# Tuning a minibinder against a bacterial endonuclease

The target is a bacterial endonuclease, or one domain of it: MSYKVYILKSPSFNRYYIGHSADVIKRLFEHNSRKVKSTKAFVPWEIVYTEFFESKSEAFEREMQIKRYKSGEAFKKLISSARRDG

The starting minibinder: SKFQELLDLLRKLKRAVGKGVSPRAKKAVREAVAEVRRFARQHPDVLRRRGITAEDMLGYLGMIQRQAVEVGNKRLAASIIDLLIEYLEQ

Structure prediction before any mutation:
């Protein structure tokens, strides 16, 4: 029932992926099994951020907000501080 | 059951992560990770019935330990453990 925004990092390629899901472990497994076209070239991925929400729409809006940071200072602060307050 | 033992070990790991970032707390995390790692190597069928390989579990434990011990991000480490427990119980 709860939804999560998550951020993955590919340490080898210094790449980030932002998504939302009800099941982050399943999504991580799909990414690292090369089942996701946009991320398969950069496996392995590791979780570097999670944020919990009561609804999918809240998680989606947060995902879009984070994507609008476009790797700027807000994004760097978000992932370096490991801010997880939901 | 062996599955309940796995959940108990993961809960023990979460308690160790919650103790903070002191050297004593970090030692407790490393020890709890080692217990789960040993379980995963000894009982891969228990994990497989729940849709995850022993190798997957070792990877998740590496992420948890890195965050709790090396980075000092106990909240993220605890969150990964919660997500893993939720996945295993479904």
């Amino acid at each position: 029932m709860s939804y999560k925004v998550y951020i993955l990092k590919s340490p080898s390629f210094n790449r980030y992926y932002i998504g939302h899901s009800a099941d982050v472990i399943k999504r991580l497994f799909e990414h690292n099994s090369r089942k996701v076209k946009s991320t398969k070239a950069f496996v392995p991925w590791e979780i570097v951020y999670t944020e919990f929400f009561e609804s999918k729409s809240e998680a989606f809006e947060r995902e879009m907000q984070i994507k609008r940071y476009k790797s700027g200072e807000a994004f760097k602060k978000l992932i370096s501080s490991a801010r997880r307050d939901g | 059951s062996k599955f309940q033992e796995l959940l108990d070990l993961l809960r023990k790991l979460k308690r160790a992560v919650g103790k903070g970032v002191s050297p004593r707390a970090k030692k407790a995390v490393r020890e709890a990770v080692a217990e789960v790692r040993r379980f995963a190597r000894q009982h891969p069928d228990v994990l497989r019935r729940r849709g995850i390989t022993a190798e997957d579990m070792l990877g998740y434990l590496g992420m948890i330990q890195r965050q709790a011990v090396e980075v000092g991000n106990k909240r993220l480490a605890a969150s990964i453990i919660d997500l893993l427990i939720e996945y295993l119980e479904q």

All structures and outcomes here are computational predictions, and none has been confirmed by experiment.

## 1. What does L83G do to the starting binder?

Result: L83G is predicted to weaken binding, so the starting design remains the running best. L83, in binder helix 5, nestles against target K4, V24, I25 and F52. Glycine has no side chain to cover this largely hydrophobic patch, which may be why the variant cannot be placed reliably.

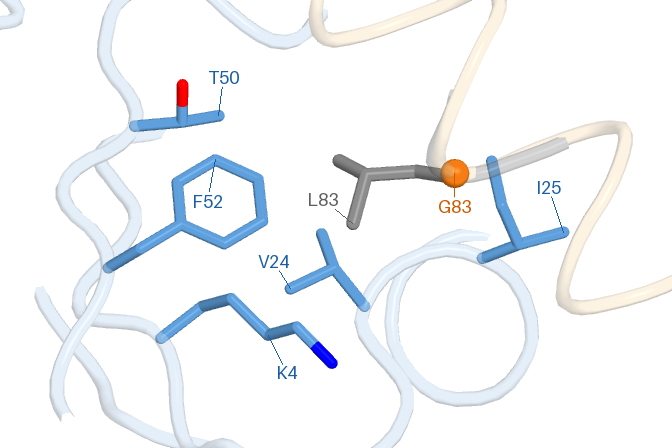
L83G overlaid on the earlier pose, with the old residue gray, the new one orange and target K4, V24, I25, T50 and F52 blue. The close-ups each come from a single predicted structure, whose polar contacts are dashed; only those that persist from model to model count as bonds in the text.

## 2. How does R66L in helix 4 fare?

Result: R66L underperforms in silico. Binder R66 forms a salt bridge with target E46, whereas the leucine variant has no clear docking position. Leucine cannot pair with a carboxylate, so the missing positive charge is a likely cause.

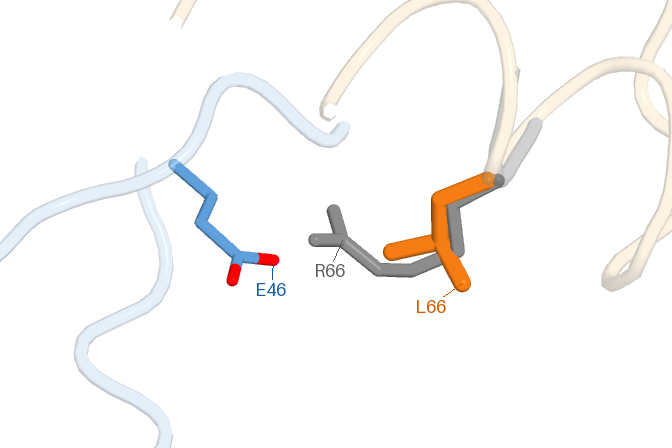
R66L beside target E46.

## 3. What happens with L83Y?

Result: L83Y is predicted to destabilize the complex severely. Leucine's fit against target K4, V24, I25 and F52 gives way to an uncertain arrangement. Tyrosine's rigid ring and hydroxyl may be too much for that space.

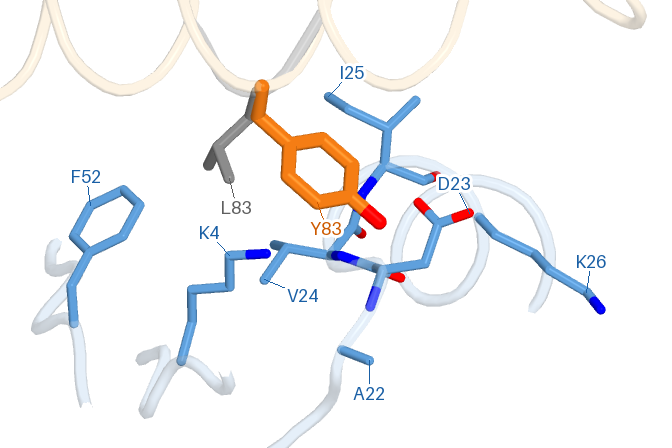
L83Y overlaid on the earlier pose, near target K4, V24, I25 and F52.

## 4. What is the effect of Y87G in helix 5?

Result: The modelled interface deteriorates. Binder Y87 lies against target I25 and K26, while glycine keeps no consistent contact. Binder L76 also loses target Y49, although binder N73 gains a backbone hydrogen bond to target A82 and contact with target R83. These gains apparently cannot replace the ring's broad surface.

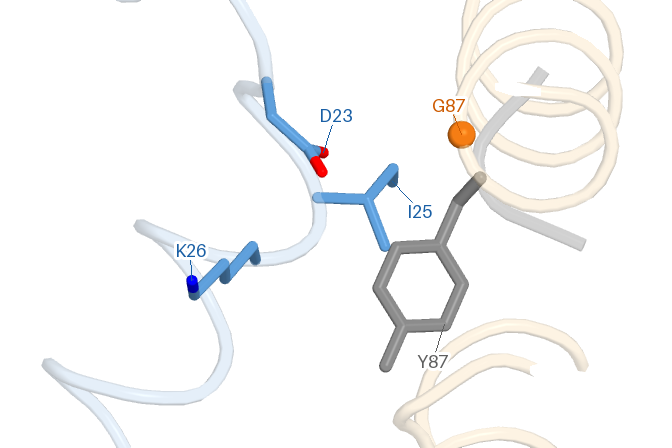
Y87G with target D23, I25 and K26.

## 5. How does L83I compare?

Result: L83I is predicted to weaken binding. Isoleucine keeps target K4, I25 and F52 but trades V24 for T50. Binder N73 and L76 gain contacts, while binder Y87 loses target K26 and binder Q90 loses its hydrogen bond to target D23. Branching closer to the backbone may shift how the helix sits.

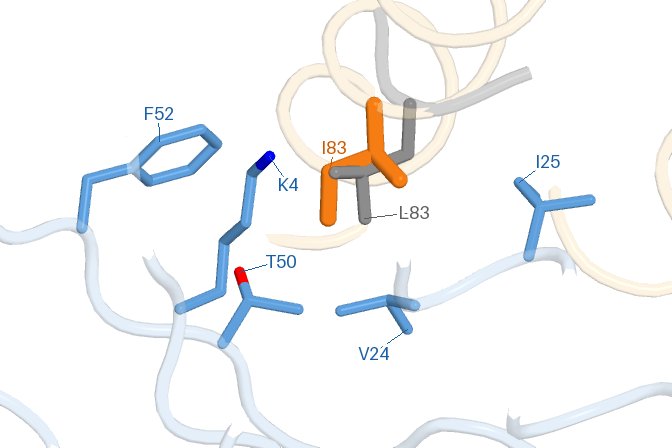
L83I among target K4, V24, I25, T50 and F52.

## 6. What do L76A and L83D do together?

Result: The pair underperforms badly in silico. In helix 5, binder L76 normally rests on target V48 and Y49, and L83 on the patch around target V24. Shortening one and charging the other leaves no dependable pose. Lost hydrophobic packing is plausible, but this trial cannot separate the two substitutions.

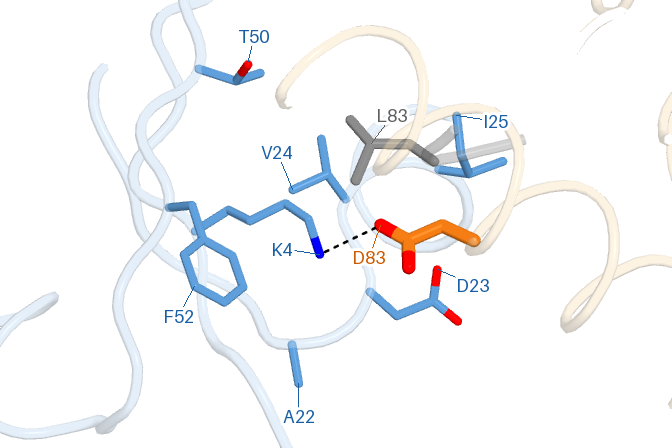
L83D near target K4, V24, I25 and F52.

## 7. What follows from L76K?

Result: L76K is predicted to weaken binding greatly. Leucine covers target V48 and Y49, but with lysine the binder's placement becomes uncertain. Burying a charge against this nonpolar stretch of strand is probably costly.

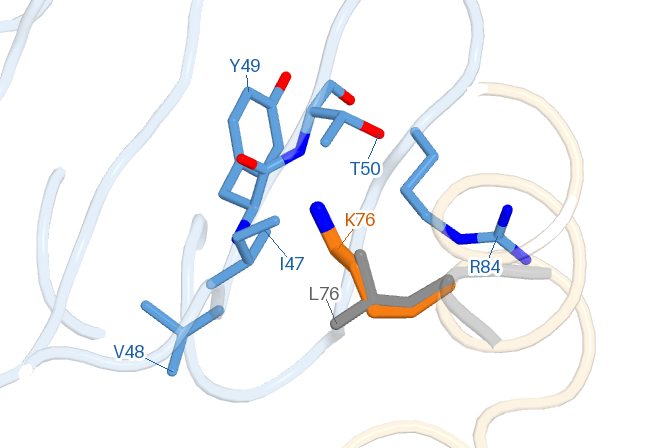
L76K overlaid on the earlier pose, with target I47, V48, Y49, T50 and R84.

## 8. What does E86Q change?

Result: E86Q is predicted to destabilize the complex. E86, in binder helix 5, makes a salt bridge with target K4, and the glutamine variant finds no convincing orientation. Since the two side chains are similar in size, the charge seems to matter.

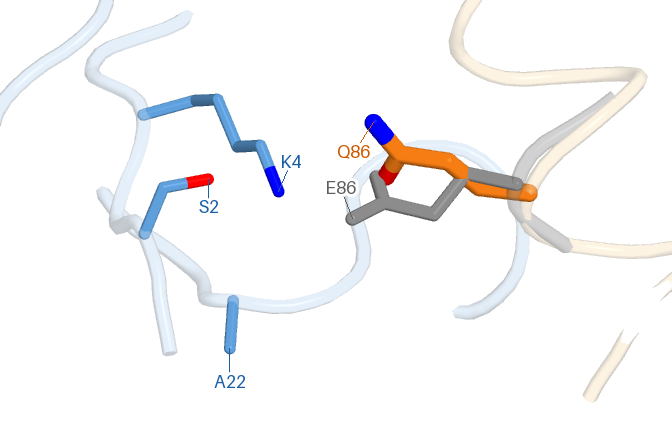
E86Q overlaid on the earlier pose, with target S2, K4 and A22.

## 9. How does L84T in helix 5 fare?

Result: L84T outperforms the starting design in silico and becomes the running best. Leucine and threonine both only graze target I25. Elsewhere, binder L76 gains target I47 and binder Y87 gains target D23, so a smaller side chain may let its neighbours settle closer.

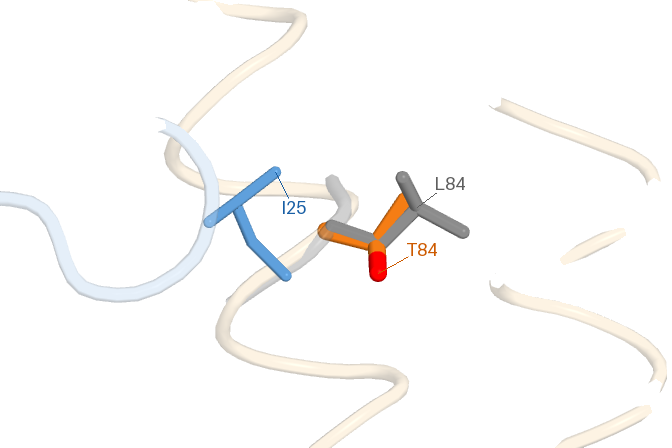
L84T beside target I25.

## 10. What happens with L76M?

Result: The modelled interface deteriorates sharply. Binder L76 now touches target I47, V48 and Y49, but methionine yields no trustworthy arrangement. Both are hydrophobic, which suggests that leucine's compact, branched shape matters too.

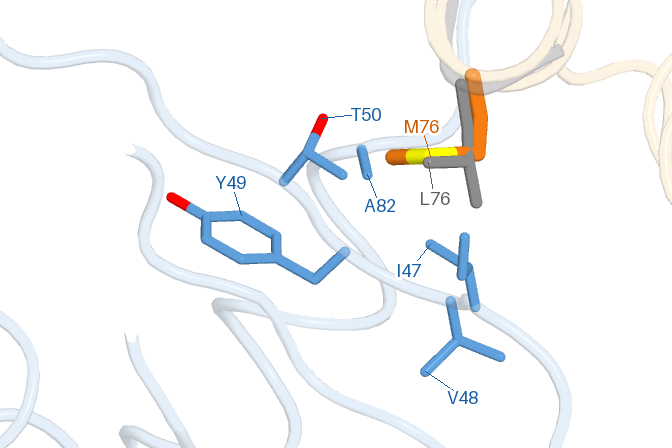
L76M with target I47, V48, Y49, T50 and A82.

## 11. How does L83V compare?

Result: L83V is predicted to weaken binding substantially. Leucine spans target K4, V24, I25 and F52, while the valine variant cannot be docked with confidence. Valine is shorter and, like isoleucine, branches near the backbone, a shape that seems ill suited here.

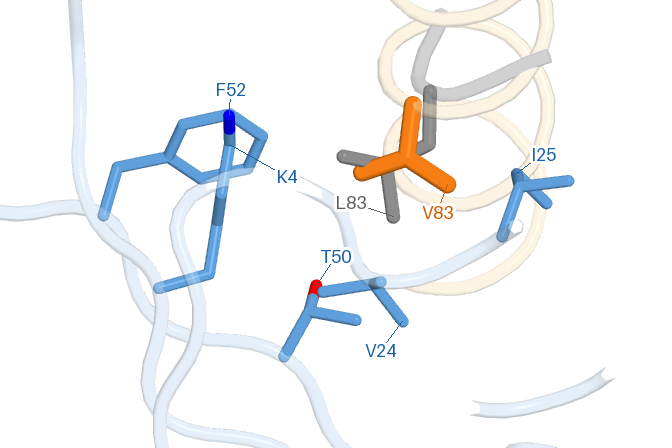
L83V among target K4, V24, I25, T50 and F52.

## 12. What do S79D and T84V do together?

Result: These helix 5 substitutions are predicted to stabilize the complex, and both enter the running best. Binder D79 keeps serine's hydrogen bond to target T50 and adds contact with target F52. Binder V84, with a methyl in place of threonine's hydroxyl, sits more firmly against target I25. Either substitution, or both, could be responsible.

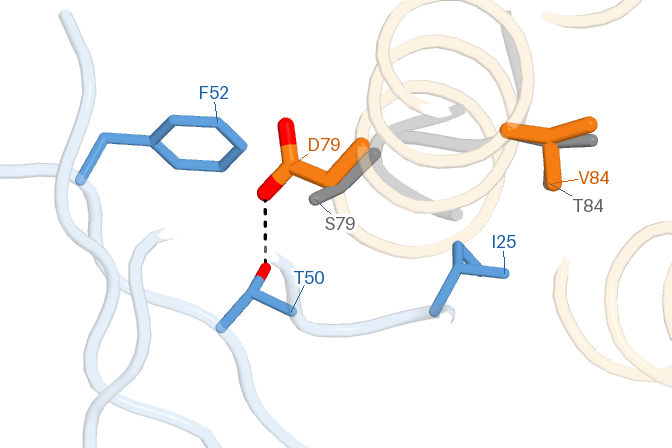
S79D and T84V with target I25, T50 and F52.

## 13. What does L83D do alone?

Result: L83D is predicted to destabilize the complex greatly. Leucine's contacts with target K4, V24, I25 and F52 give way to an unresolved pose. Even with a lysine nearby, pulling aspartate out of water into this greasy patch is probably too expensive.

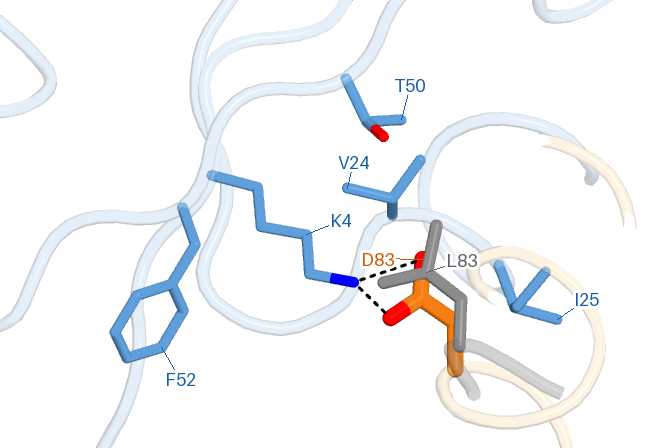
L83D among target K4, V24, I25, T50 and F52.

## 14. What is the effect of L76N?

Result: In silico, L76N underperforms by a wide margin. Leucine contacts target V48, Y49 and T50, while asparagine keeps only V48 and adds a hydrogen bond to the backbone of target I47. That bond appears to be poor compensation for the lost nonpolar packing.

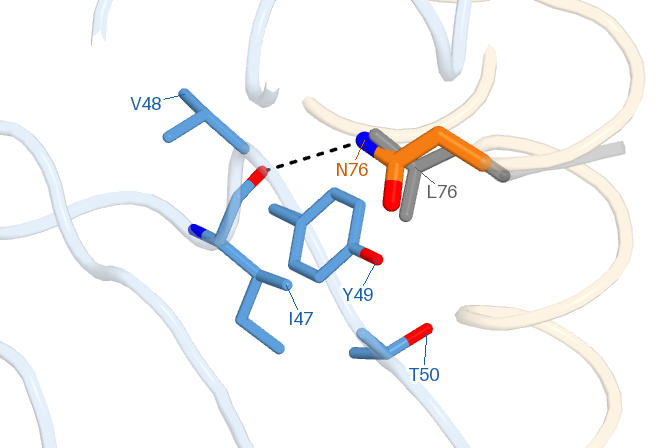
L76N with target I47, V48, Y49 and T50.

## 15. What follows from D79Y?

Result: The modelled interface deteriorates severely. Binder D79 hydrogen-bonds to target T50 and touches F52, whereas tyrosine leaves the docking in doubt. Serine and aspartate both make that bond, so the site probably suits a short polar group better than a bulky ring.

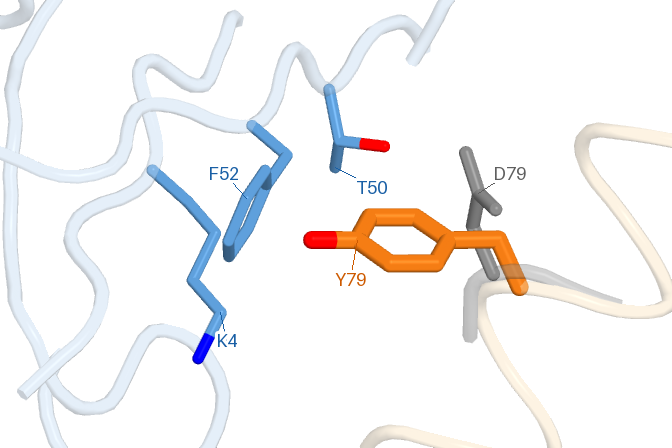
D79Y near target K4, T50 and F52.

## 16. What does R75E in helix 5 change?

Result: R75E is predicted to weaken binding sharply. Arginine just brushes target G86, and glutamate just brushes target R83 and R84. The substitution reverses a charge beside the target's tail, but such faint contacts do not explain so large a loss.

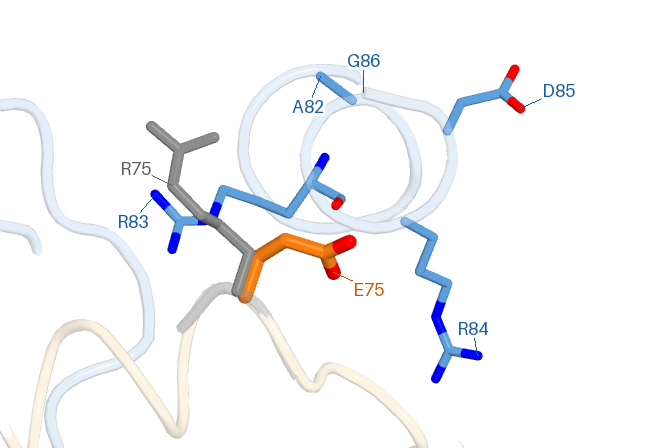
R75E beside target A82, R83, R84, D85 and G86.

## 17. What happens with D56Q in helix 4?

Result: The modelled interface improves, and D56Q joins the running best. Aspartate hardly reaches target F29, while glutamine rests against it. A longer, uncharged side chain is plausibly a better neighbour for an aromatic ring.

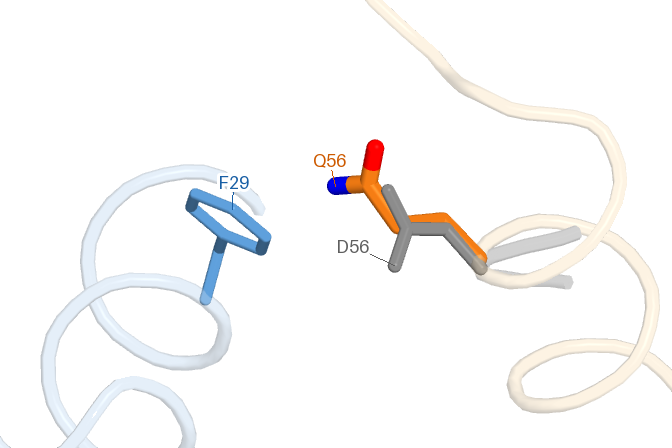
D56Q beside target F29.

## 18. How does Y60L in helix 4 fare?

Result: Y60L is predicted to strengthen binding and is carried forward. Tyrosine contacts target I25 and L28, whereas leucine contacts I25 and F29. Binder I52 and Y87 also reach target F29, although binder L76 loses target I47 and Y87 loses target D23. The smaller side chain may let a hydrophobic cluster close around F29.

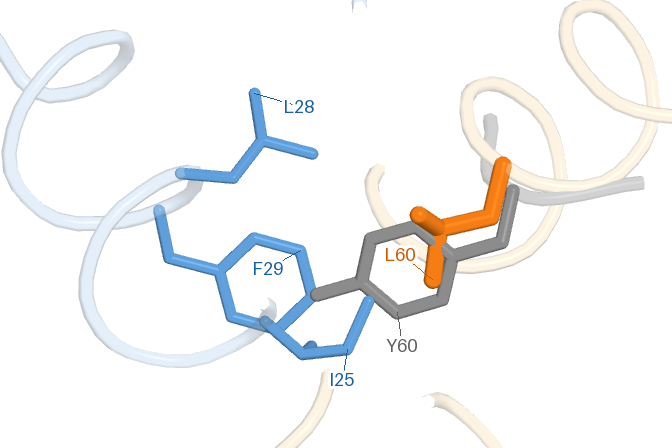
Y60L with target I25, L28 and F29.

## The overall best design

The best design carries D56Q, Y60L, S79D and L84V, and it far outperforms the start in silico, with a confidently predicted interface.

Its sequence: SKFQELLDLLRKLKRAVGKGVSPRAKKAVREAVAEVRRFARQHPDVLRRRGITAEQMLGLLGMIQRQAVEVGNKRLAADIIDLVIEYLEQ

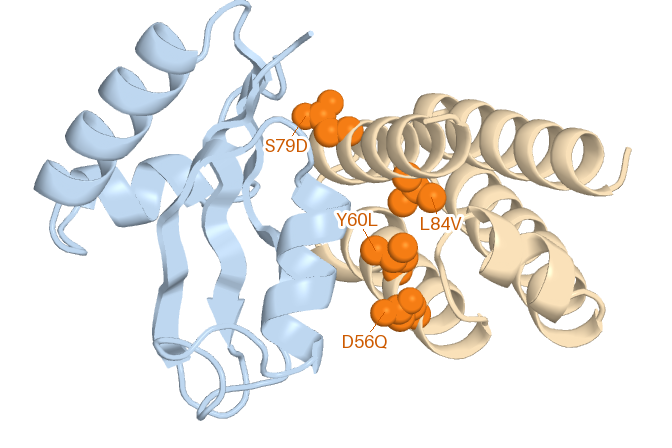
The final complex, with the target pale blue, the binder pale orange and side chains that differ from the start as orange spheres.

## What this target wants from a binder

The predictions favor two leucine anchors on binder helix 5: L76 against target V48, Y49 and T50, and L83 against target K4, V24, I25 and F52. Every replacement tried at either position underperforms, even the hydrophobic ones.

Around target I25 and F29, they favor uncharged packing from the binder's Q56, L60 and aromatic Y87, with a small branched residue at position 84. They also favor two salt bridges, binder R66 to target E46 and binder E86 to target K4, and a short polar side chain at binder position 79 to hydrogen-bond with target T50.

The predictions argue against reshaping or charging the binder's leucine anchors, removing its Y87 ring, neutralizing either salt bridge, and placing tyrosine at position 79 or glutamate at position 75.